Designing a minibinder against TeaD

The surface that this binder covers on TeaD, a TRAP-T-associated universal stress protein from Eubacteriales, consists of an exposed β-strand edge, the helices beside it and a long loop with aromatic side chains. The 85-residue minibinder lays its fourth strand along that edge, extending the target's sheet.

Target sequence: MYKKALIALDGSAPSFRAVEAAIKMTGSIGEISLIYVVNLPHVNAPADGQIMDFFPPQYYKELTKTAQEVLDKAEQMLAPYHKTTKIIESGPPAETILHIAEKDHYDLIIMGSRGLNSIQKLFLGSVSNKVLSLAQPAVLLVK

Starting binder: DTVTVEAEEDANGRIRFTYRILRQDDRPVTVDLYAYLFNEDNQLARQYSTTIRNLRDPGENRFSLDVSIDRGIRAVLGDVEIRPD

This is the structural model for those sequences.
């Protein structure tokens, strides 16, 4: 029984097969979170002296539109089985996944063995290889 | 419908967002709850969201979303979207 699982998605077919694997394990997983790691651009020109300049929520929806669409699709697949938390975080993918898993005490990471850009030359993508090598919790790689 | 969002930080560096939704009828809706976390440069660093489906209860409905704060987070913002089922 895994208490808390983190599923990493990038919109690739293997990442959605990771969601399917979690569905098959539904009785073995307590809580599920979904993460999409992005590389967000700087949204503000540097404006020295501005303490906080929040843009309206619709602005952030545009910046994260692709990530949100992927996570919403995965959430819909899981909705009959689990309530899920969706996470979008800016940063380098493997390091971000590892950090979140440690900080929030996930005991299972589920991800596709390859991402969008790894089709032609590797058995494992660079992100999945790094996560597998460095993760403390169990890692399920899904082909 | 009337929406109120509050955020409270605990001693462990976690923030609880509390979403209060006052419904006027019993039509089923889907509610998306959001928490946006911003770093020291006012950039969006992390976003949490969750979905409440088939909300039919008129009157006050309360939901919470607990999030972790890293040392680099300087501001948070909550939001709610309500849409028909």
């Amino acid at each position: 029984m895994y208490k808390k699982a983190l599923i990493a998605l990038d919109g690739s077919a293997p990442s959605f097969r990771a969601v399917e694997a979690a569905i098959k394990m539904t009785g073995s997983i307590g809580e599920i979170s979904l993460i999409y790691v992005v590389n967000l651009p700087h949204v503000n020109a540097p404006a020295d002296g501005q303490i906080m300049d929040f843009f309206p929520p619709q602005y952030y929806k545009e910046l994260t539109k692709t990530a949100q669409e992927v996570l919403d699709k995965a959430e819909q697949m899981l909705a009959p089985y689990h309530k899920t938390t969706k996470i979008i975080e800016s940063g380098p993918p493997a390091e971000t996944i590892l950090h979140i898993a440690e900080k929030d005490h996930y005991d299972l990471i589920i991800m596709g063995s390859r991402g969008l850009n790894s089709i032609q030359k590797l058995f494992l993508g660079s992100v999945s290889n790094k996560v597998l090598s460095l993760a403390q919790p169990a890692v399920l790689l899904v082909k | 419908d009337t929406v109120t969002v509050e955020a409270e930080e605990d001693a462990n560096g976690r923030i609880r967002f509390t979403y209060r939704i006052l419904r006027q009828d019993d039509r089923p809706v889907t509610v998306d709850l959001y928490a946006y976390l911003f770093n020291e440069d006012n950039q969006l660093a992390r976003q949490y969201s969750t979905t409440i489906r088939n909300l039919r209860d008129p009157g006050e409905n309360r939901f919470s979303l607990d999030v972790s704060i890293d040392r680099g987070i300087r501001a948070v913002l909550g939001d709610v979207e309500i849409r028909p089922d």

Every structure and outcome here is a computer's prediction of the interface, and none comes from a lab measurement. Each mutant is compared with the parent sequence, the best design up to that point. Replacements are always in the binder, and the residues they contact belong to the target.

Mutant 1. N42S changes a loop residue with no steady contact, and R53Y replaces a fourth-strand arginine that forms a salt bridge with E75 and rests on A79. Predicted affinity holds level, so the parent stays. The tyrosine keeps both partners, hydrogen bonding to E75, which suggests that a positive charge is optional here.

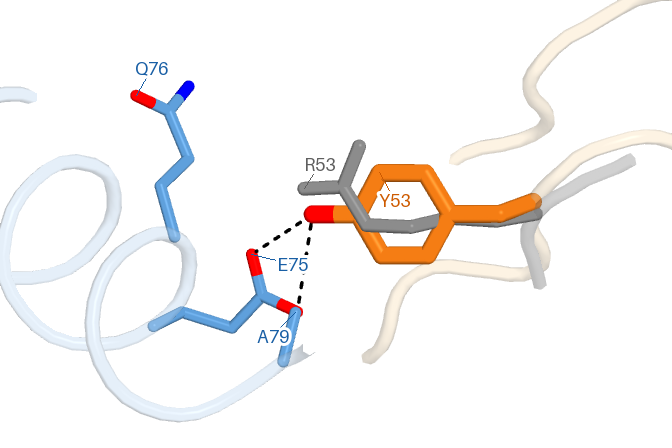
R53Y near target E75, Q76 and A79, with the old side chain gray, the new one orange and target residues blue. These views use one predicted model apiece and draw its polar contacts as dashes; the text counts only contacts that most of the models share.

Mutant 2. Q47M replaces a fourth-strand glutamine that hydrogen bonds to Q68 and lies against I88, while E81D shortens a sixth-strand partner of K61. The predicted effect is neutral, and neither is kept. Methionine lies across T64, Q68 and I88, perhaps making up in packing for the lost hydrogen bond. Aspartate still pairs with K61.

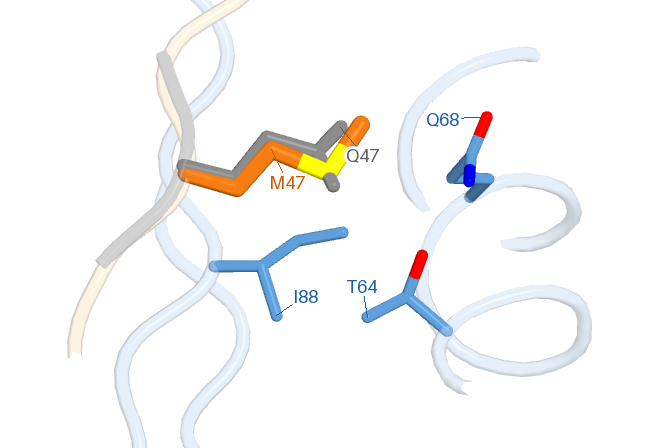
Q47M with target T64, Q68 and I88.

Mutant 3. Y36I removes a third-strand ring that rests on Y60, and D41E lengthens a loop residue grazing H42. The pair is predicted to impair binding. Isoleucine finds no steady partner, and binder contacts with F54 and P57 also disappear. The missing ring may have supported this whole hydrophobic patch.

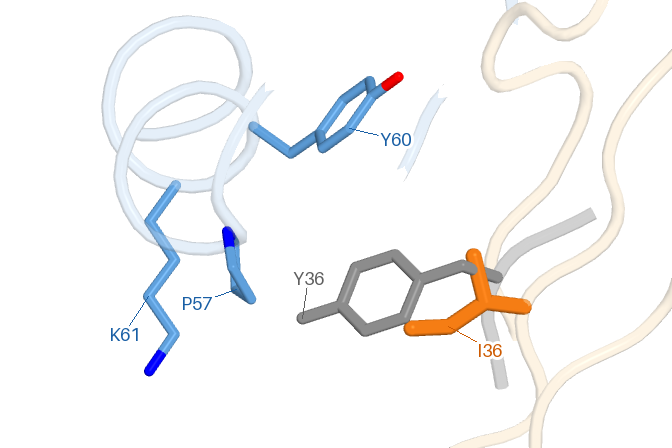
Y36I with target P57, Y60 and K61.

Mutant 4. Q47M, at the Q68 and I88 contact, comes with R53E, which reverses the charge facing E75. Predicted affinity is essentially unchanged. Methionine again covers I88, and the glutamate hydrogen bonds to Q76 instead, so the salt bridge to E75 appears dispensable.

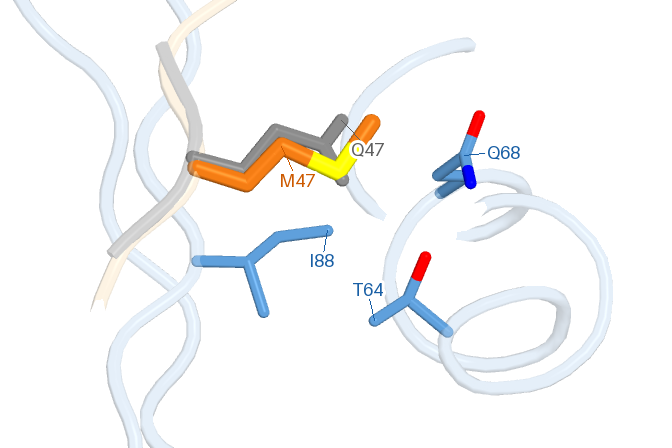
Q47M beside target T64, Q68 and I88.

Mutant 5. A11D and T18D alter residues with no steady contact, and T50N replaces a fourth-strand threonine bonded to the backbone of T84. Modelled binding stays much the same. The aspartates make no lasting contact either, while asparagine bonds to and leans on T85, apparently an even trade.

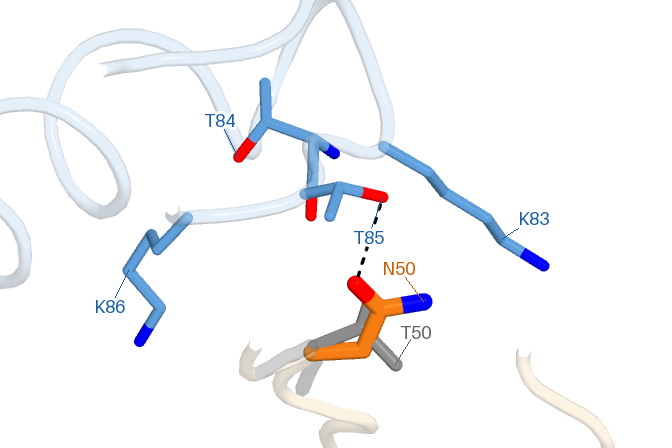
T50N with target K83, T84, T85 and K86.

Mutant 6. D41N neutralizes the residue grazing H42, and S68Y enlarges a loop serine that touches K103 and hydrogen bonds to D104. The predicted effect is negligible. The ring only brushes those two residues, and binder D70 loses its salt bridge to K103, hinting that these links contribute little.

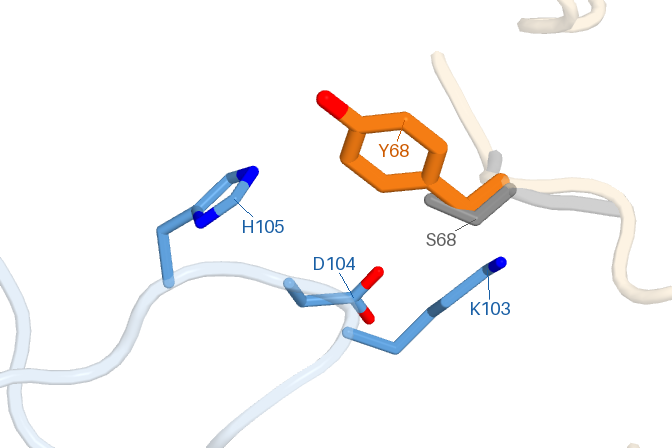
S68Y with target K103, D104 and H105.

Mutant 7. R53Q removes the salt bridge partner of E75, and L65K puts a charge on a fifth-strand residue that just reaches T85. Predicted affinity falls. The lysine hydrogen bonds to T85, but the glutamine holds on to nothing and binder F38 and A75 lose F54. Since position 53 tolerates other replacements, its lost charge alone is an unlikely explanation.

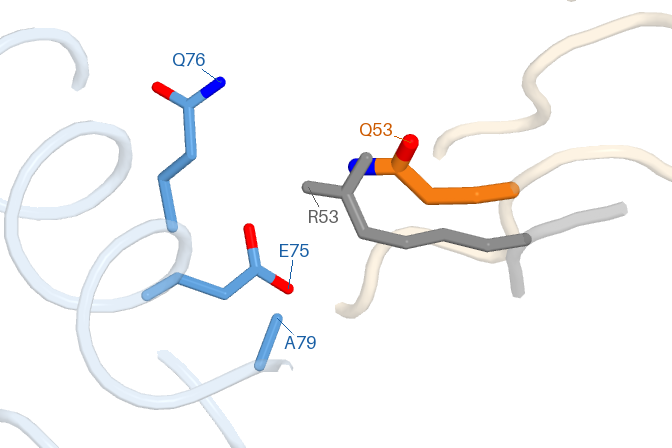
R53Q with target E75, Q76 and A79.

Mutant 8. A45V, Q47M and T50Q all lie on the fourth strand, where the old residues contact the S90 backbone, Q68 and I88, and the T84 backbone, respectively. The prediction shows no real change. Backbone pairing with S90 and I88 survives, and the glutamine moves to T85. With the strand still paired, these side chains seem to be accommodated.

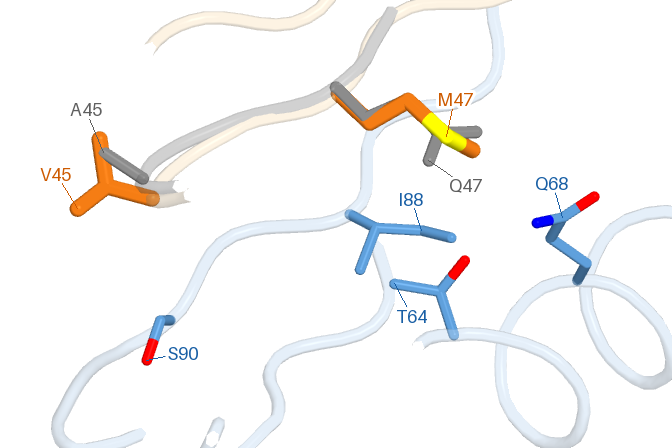
Q47M and A45V with target T64, Q68, I88 and S90.

Mutant 9. D32S and Y34L replace third-strand residues that lightly touch K86 and Q68, and T50D replaces the threonine bonded to T84. The predicted effect is negative. Serine and leucine make no steady contact, and aspartate engages T85 much as the amides did. The binder also gains I51 but loses F54, which may matter, though no single replacement can be blamed.

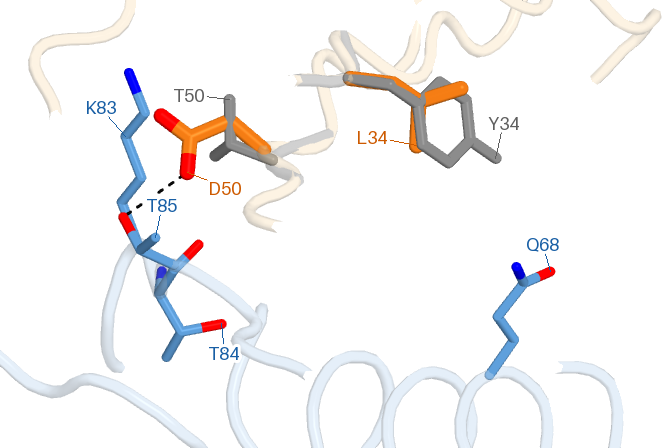
T50D and Y34L with target Q68, K83, T84 and T85.

Mutant 10. A45S changes the residue paired with the S90 backbone, and R46W replaces an arginine that lies on I87 and forms a salt bridge with E89. Predicted affinity falls sharply. No reliable binding arrangement emerges, leaving no contacts to interpret. One possibility is that tryptophan is too bulky for this part of the paired strand.

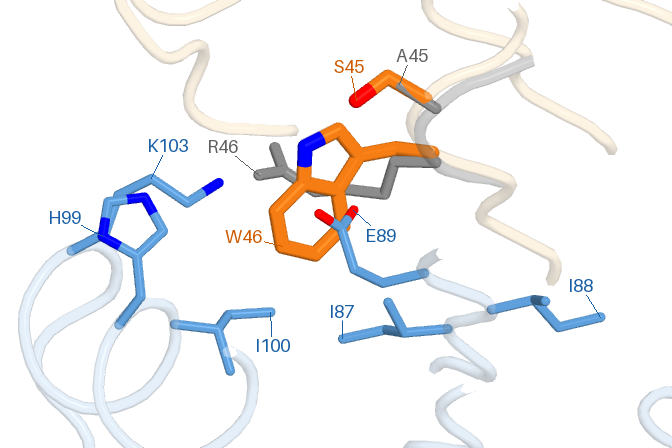
R46W and A45S with target I87, I88, E89, H99, I100 and K103.

Mutant 11. Q47D shortens and charges the side chain facing Q68 and I88, and R53K swaps the cation facing E75. Together they are predicted to impair binding severely, and the binder cannot be placed with confidence. The lysine is a conservative change, so suspicion falls on putting a carboxylate against hydrophobic I88.

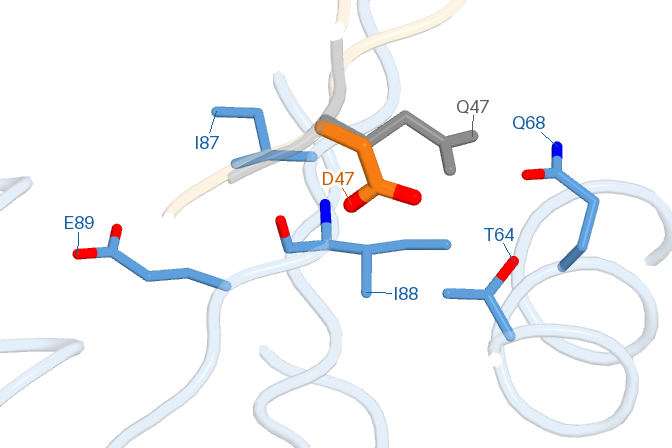
Q47D, overlaid on the parent's pose, with target T64, Q68, I87, I88 and E89.

Mutant 12. D32Y enlarges the residue skimming K86, R46N shortens the arginine on I87 and E89, and Y48F removes the hydroxyl from another fourth-strand partner of I87. The predicted effect is strongly negative. The position of the binder becomes uncertain, so contacts offer no explanation. Asparagine's poor fit to β-strands could contribute.

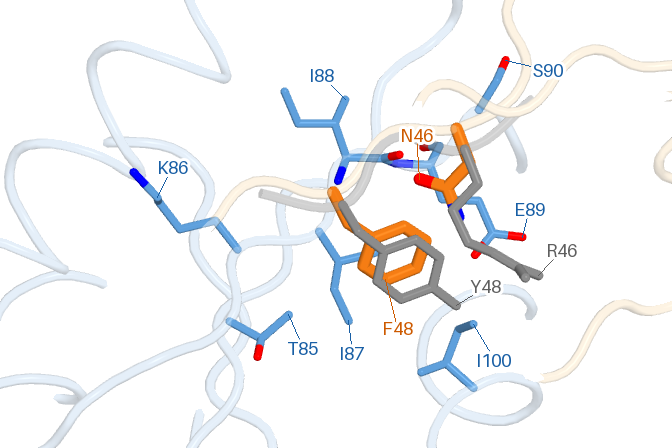
R46N and Y48F, overlaid on the parent's pose, with target T85 through S90 and I100.

Mutant 13. Q47M, facing Q68 and I88, is combined with S49I, at the backbone pairing with K86, and D70E, in the loop that forms a salt bridge with K103. Predicted affinity drops. Isoleucine presses on Q68 and K86, methionine shifts toward K61, and glutamate scarcely reaches K103. Hydrogen bonds around binder T50 and T51 rearrange, suggesting that bulk at 49 disturbs the strand.

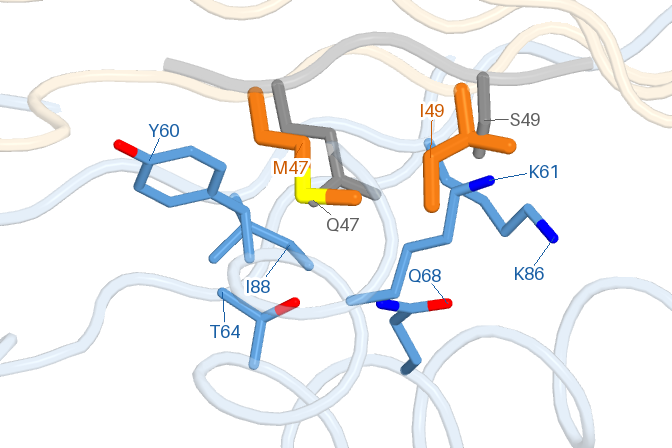
Q47M and S49I with target Y60, K61, T64, Q68, K86 and I88.

Mutant 14. Y48N removes the ring lying on I87, and D79Y adds one at a sixth-strand position touching P57. This mutant is predicted to impair binding greatly. The new tyrosine still meets P57, but asparagine hardly reaches I87. Lost hydrophobic cover over the target's edge strand is the likelier cause.

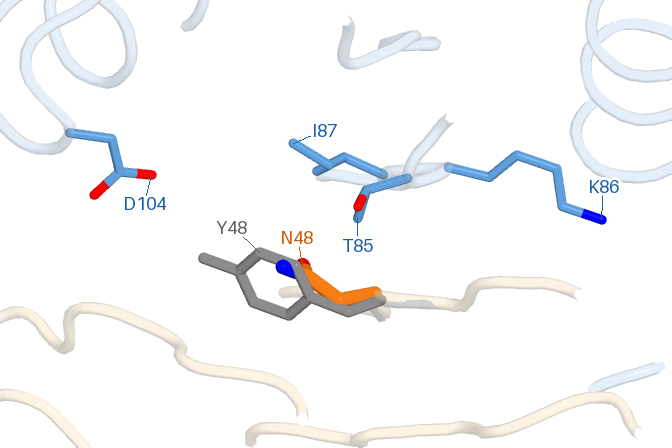
Y48N with target T85, K86, I87 and D104.

Mutant 15. R46V replaces the arginine on I87 and E89, Q47M the glutamine on Q68 and I88, and I52D a fourth-strand residue just grazing K83. Predicted affinity rises, and all three enter the parent sequence. Valine rests on E89 without a salt bridge, methionine covers I88, and aspartate forms a salt bridge with K83. Q47M has brought no gain in earlier combinations, so the new charge pair, valine's preference for strands, or both may be responsible.

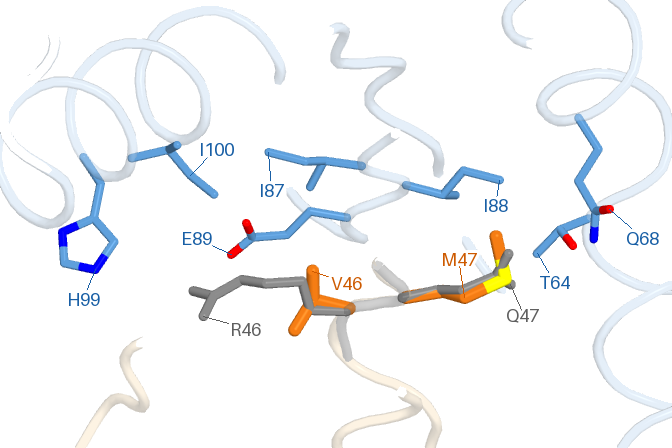
Q47M and R46V with target T64, Q68, I87, I88, E89, H99 and I100.

Mutant 16. S49R enlarges the serine paired with K86, D70R reverses the charge beside H99 and K103, and L77I reshapes a sixth-strand contact with P57. The predicted effect is heavily negative. The arginines form salt bridges, 49 with D72 and 70 with E89 and D104, while the isoleucine shifts to M52. However, binder R49 sits close to the like-charged K86 and contacts with F54 are lost, which may outweigh the new pairs.

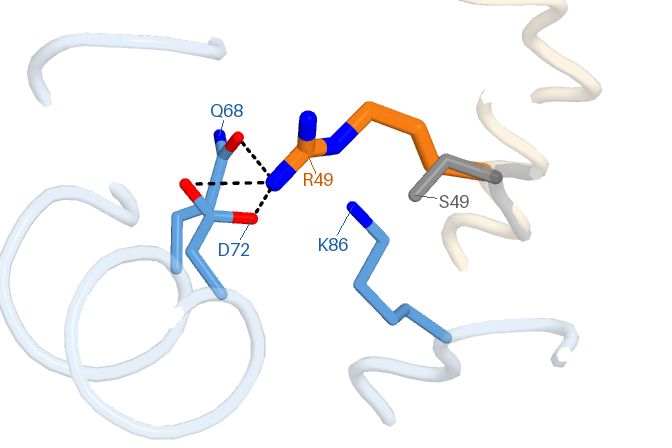
S49R with target Q68, D72 and K86.

Mutant 17. F38W enlarges a third-strand ring lying on F54 and Y60, V46Q replaces the valine on E89, and M47G strips away the side chain on Q68 and I88. Predicted affinity falls steeply. Tryptophan meets I51, M52, F55 and P57 instead, and glutamine hydrogen bonds to E89. Glycine keeps the backbone pairing but leaves I88 uncovered and probably loosens the strand, though any of the three could contribute.

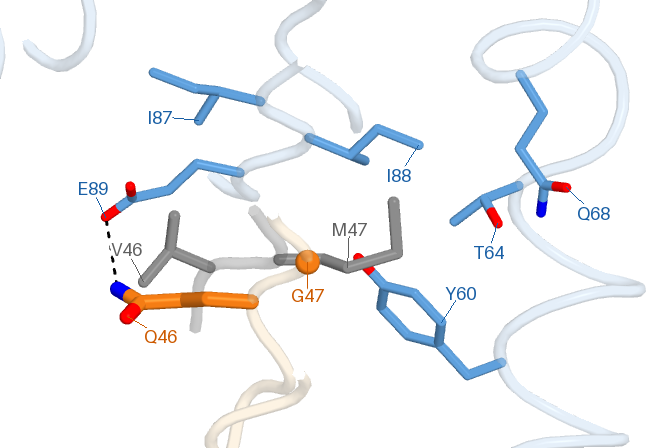
M47G and V46Q with target Y60, T64, Q68, I87, I88 and E89.

Mutant 18. Y36F removes the hydroxyl from the ring on P57 and Y60, and N42R lengthens a loop residue that touches F54 in the current parent. The pair is predicted to improve binding, and both are kept. Phenylalanine adds K61 to its contacts, while arginine lies along D53 and F54. Fuller packing on this patch plausibly explains the gain, but the two effects cannot be separated.

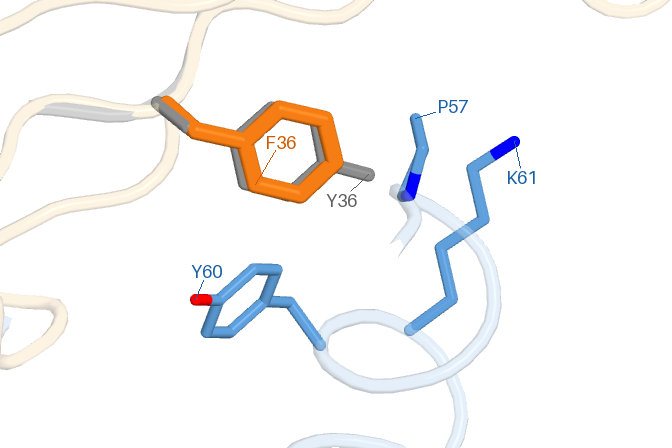
Y36F with target P57, Y60 and K61.

The best design overall is mutant 18, which carries Y36F, N42R, R46V, Q47M and I52D. Its interface is modelled with confidence, and its predicted binding is far better than that of the starting binder.

Final binder: DTVTVEAEEDANGRIRFTYRILRQDDRPVTVDLYAFLFNEDRQLAVMYSTTDRNLRDPGENRFSLDVSIDRGIRAVLGDVEIRPD

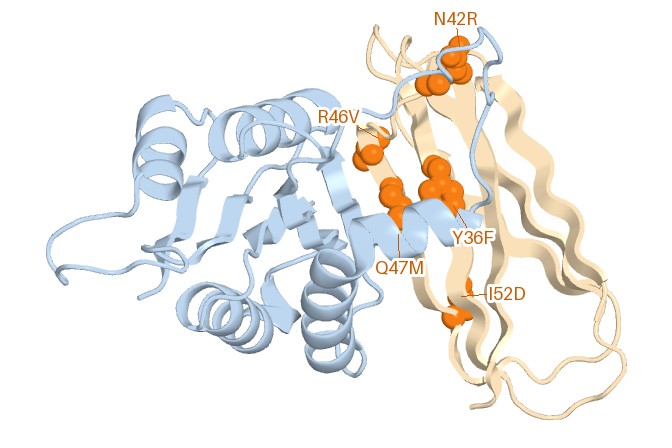
The whole final complex, with the target pale blue, the binder pale orange and the side chains that differ from the start as orange spheres.

For this target, the predictions favor an intact strand pairing, with the backbones of binder positions 45, 47 and 49 bonded to target S90, I88 and K86. Along that strand they favor compact valine at 46, methionine or glutamine at 47 over I88, tyrosine at 48 over I87, small serine at 49 and aspartate at 52 facing K83. On the neighboring patch, they favor phenylalanines at 36 and 38, with arginine at 42, together covering target D53, F54, P57, Y60 and K61. Acidic residues at binder 79 and 81 complement K61, while 50, 53 and 68 accept some variety.

The changes to avoid, all inferred from mutants with several replacements, are removing the ring at 36 or 48, placing aspartate or glycine at 47, using tryptophan or an amide at 46, and adding bulk at 49. Mutants that lose contact with target F54 repeatedly fare worse in the predictions, even when they gain hydrogen bonds or salt bridges elsewhere.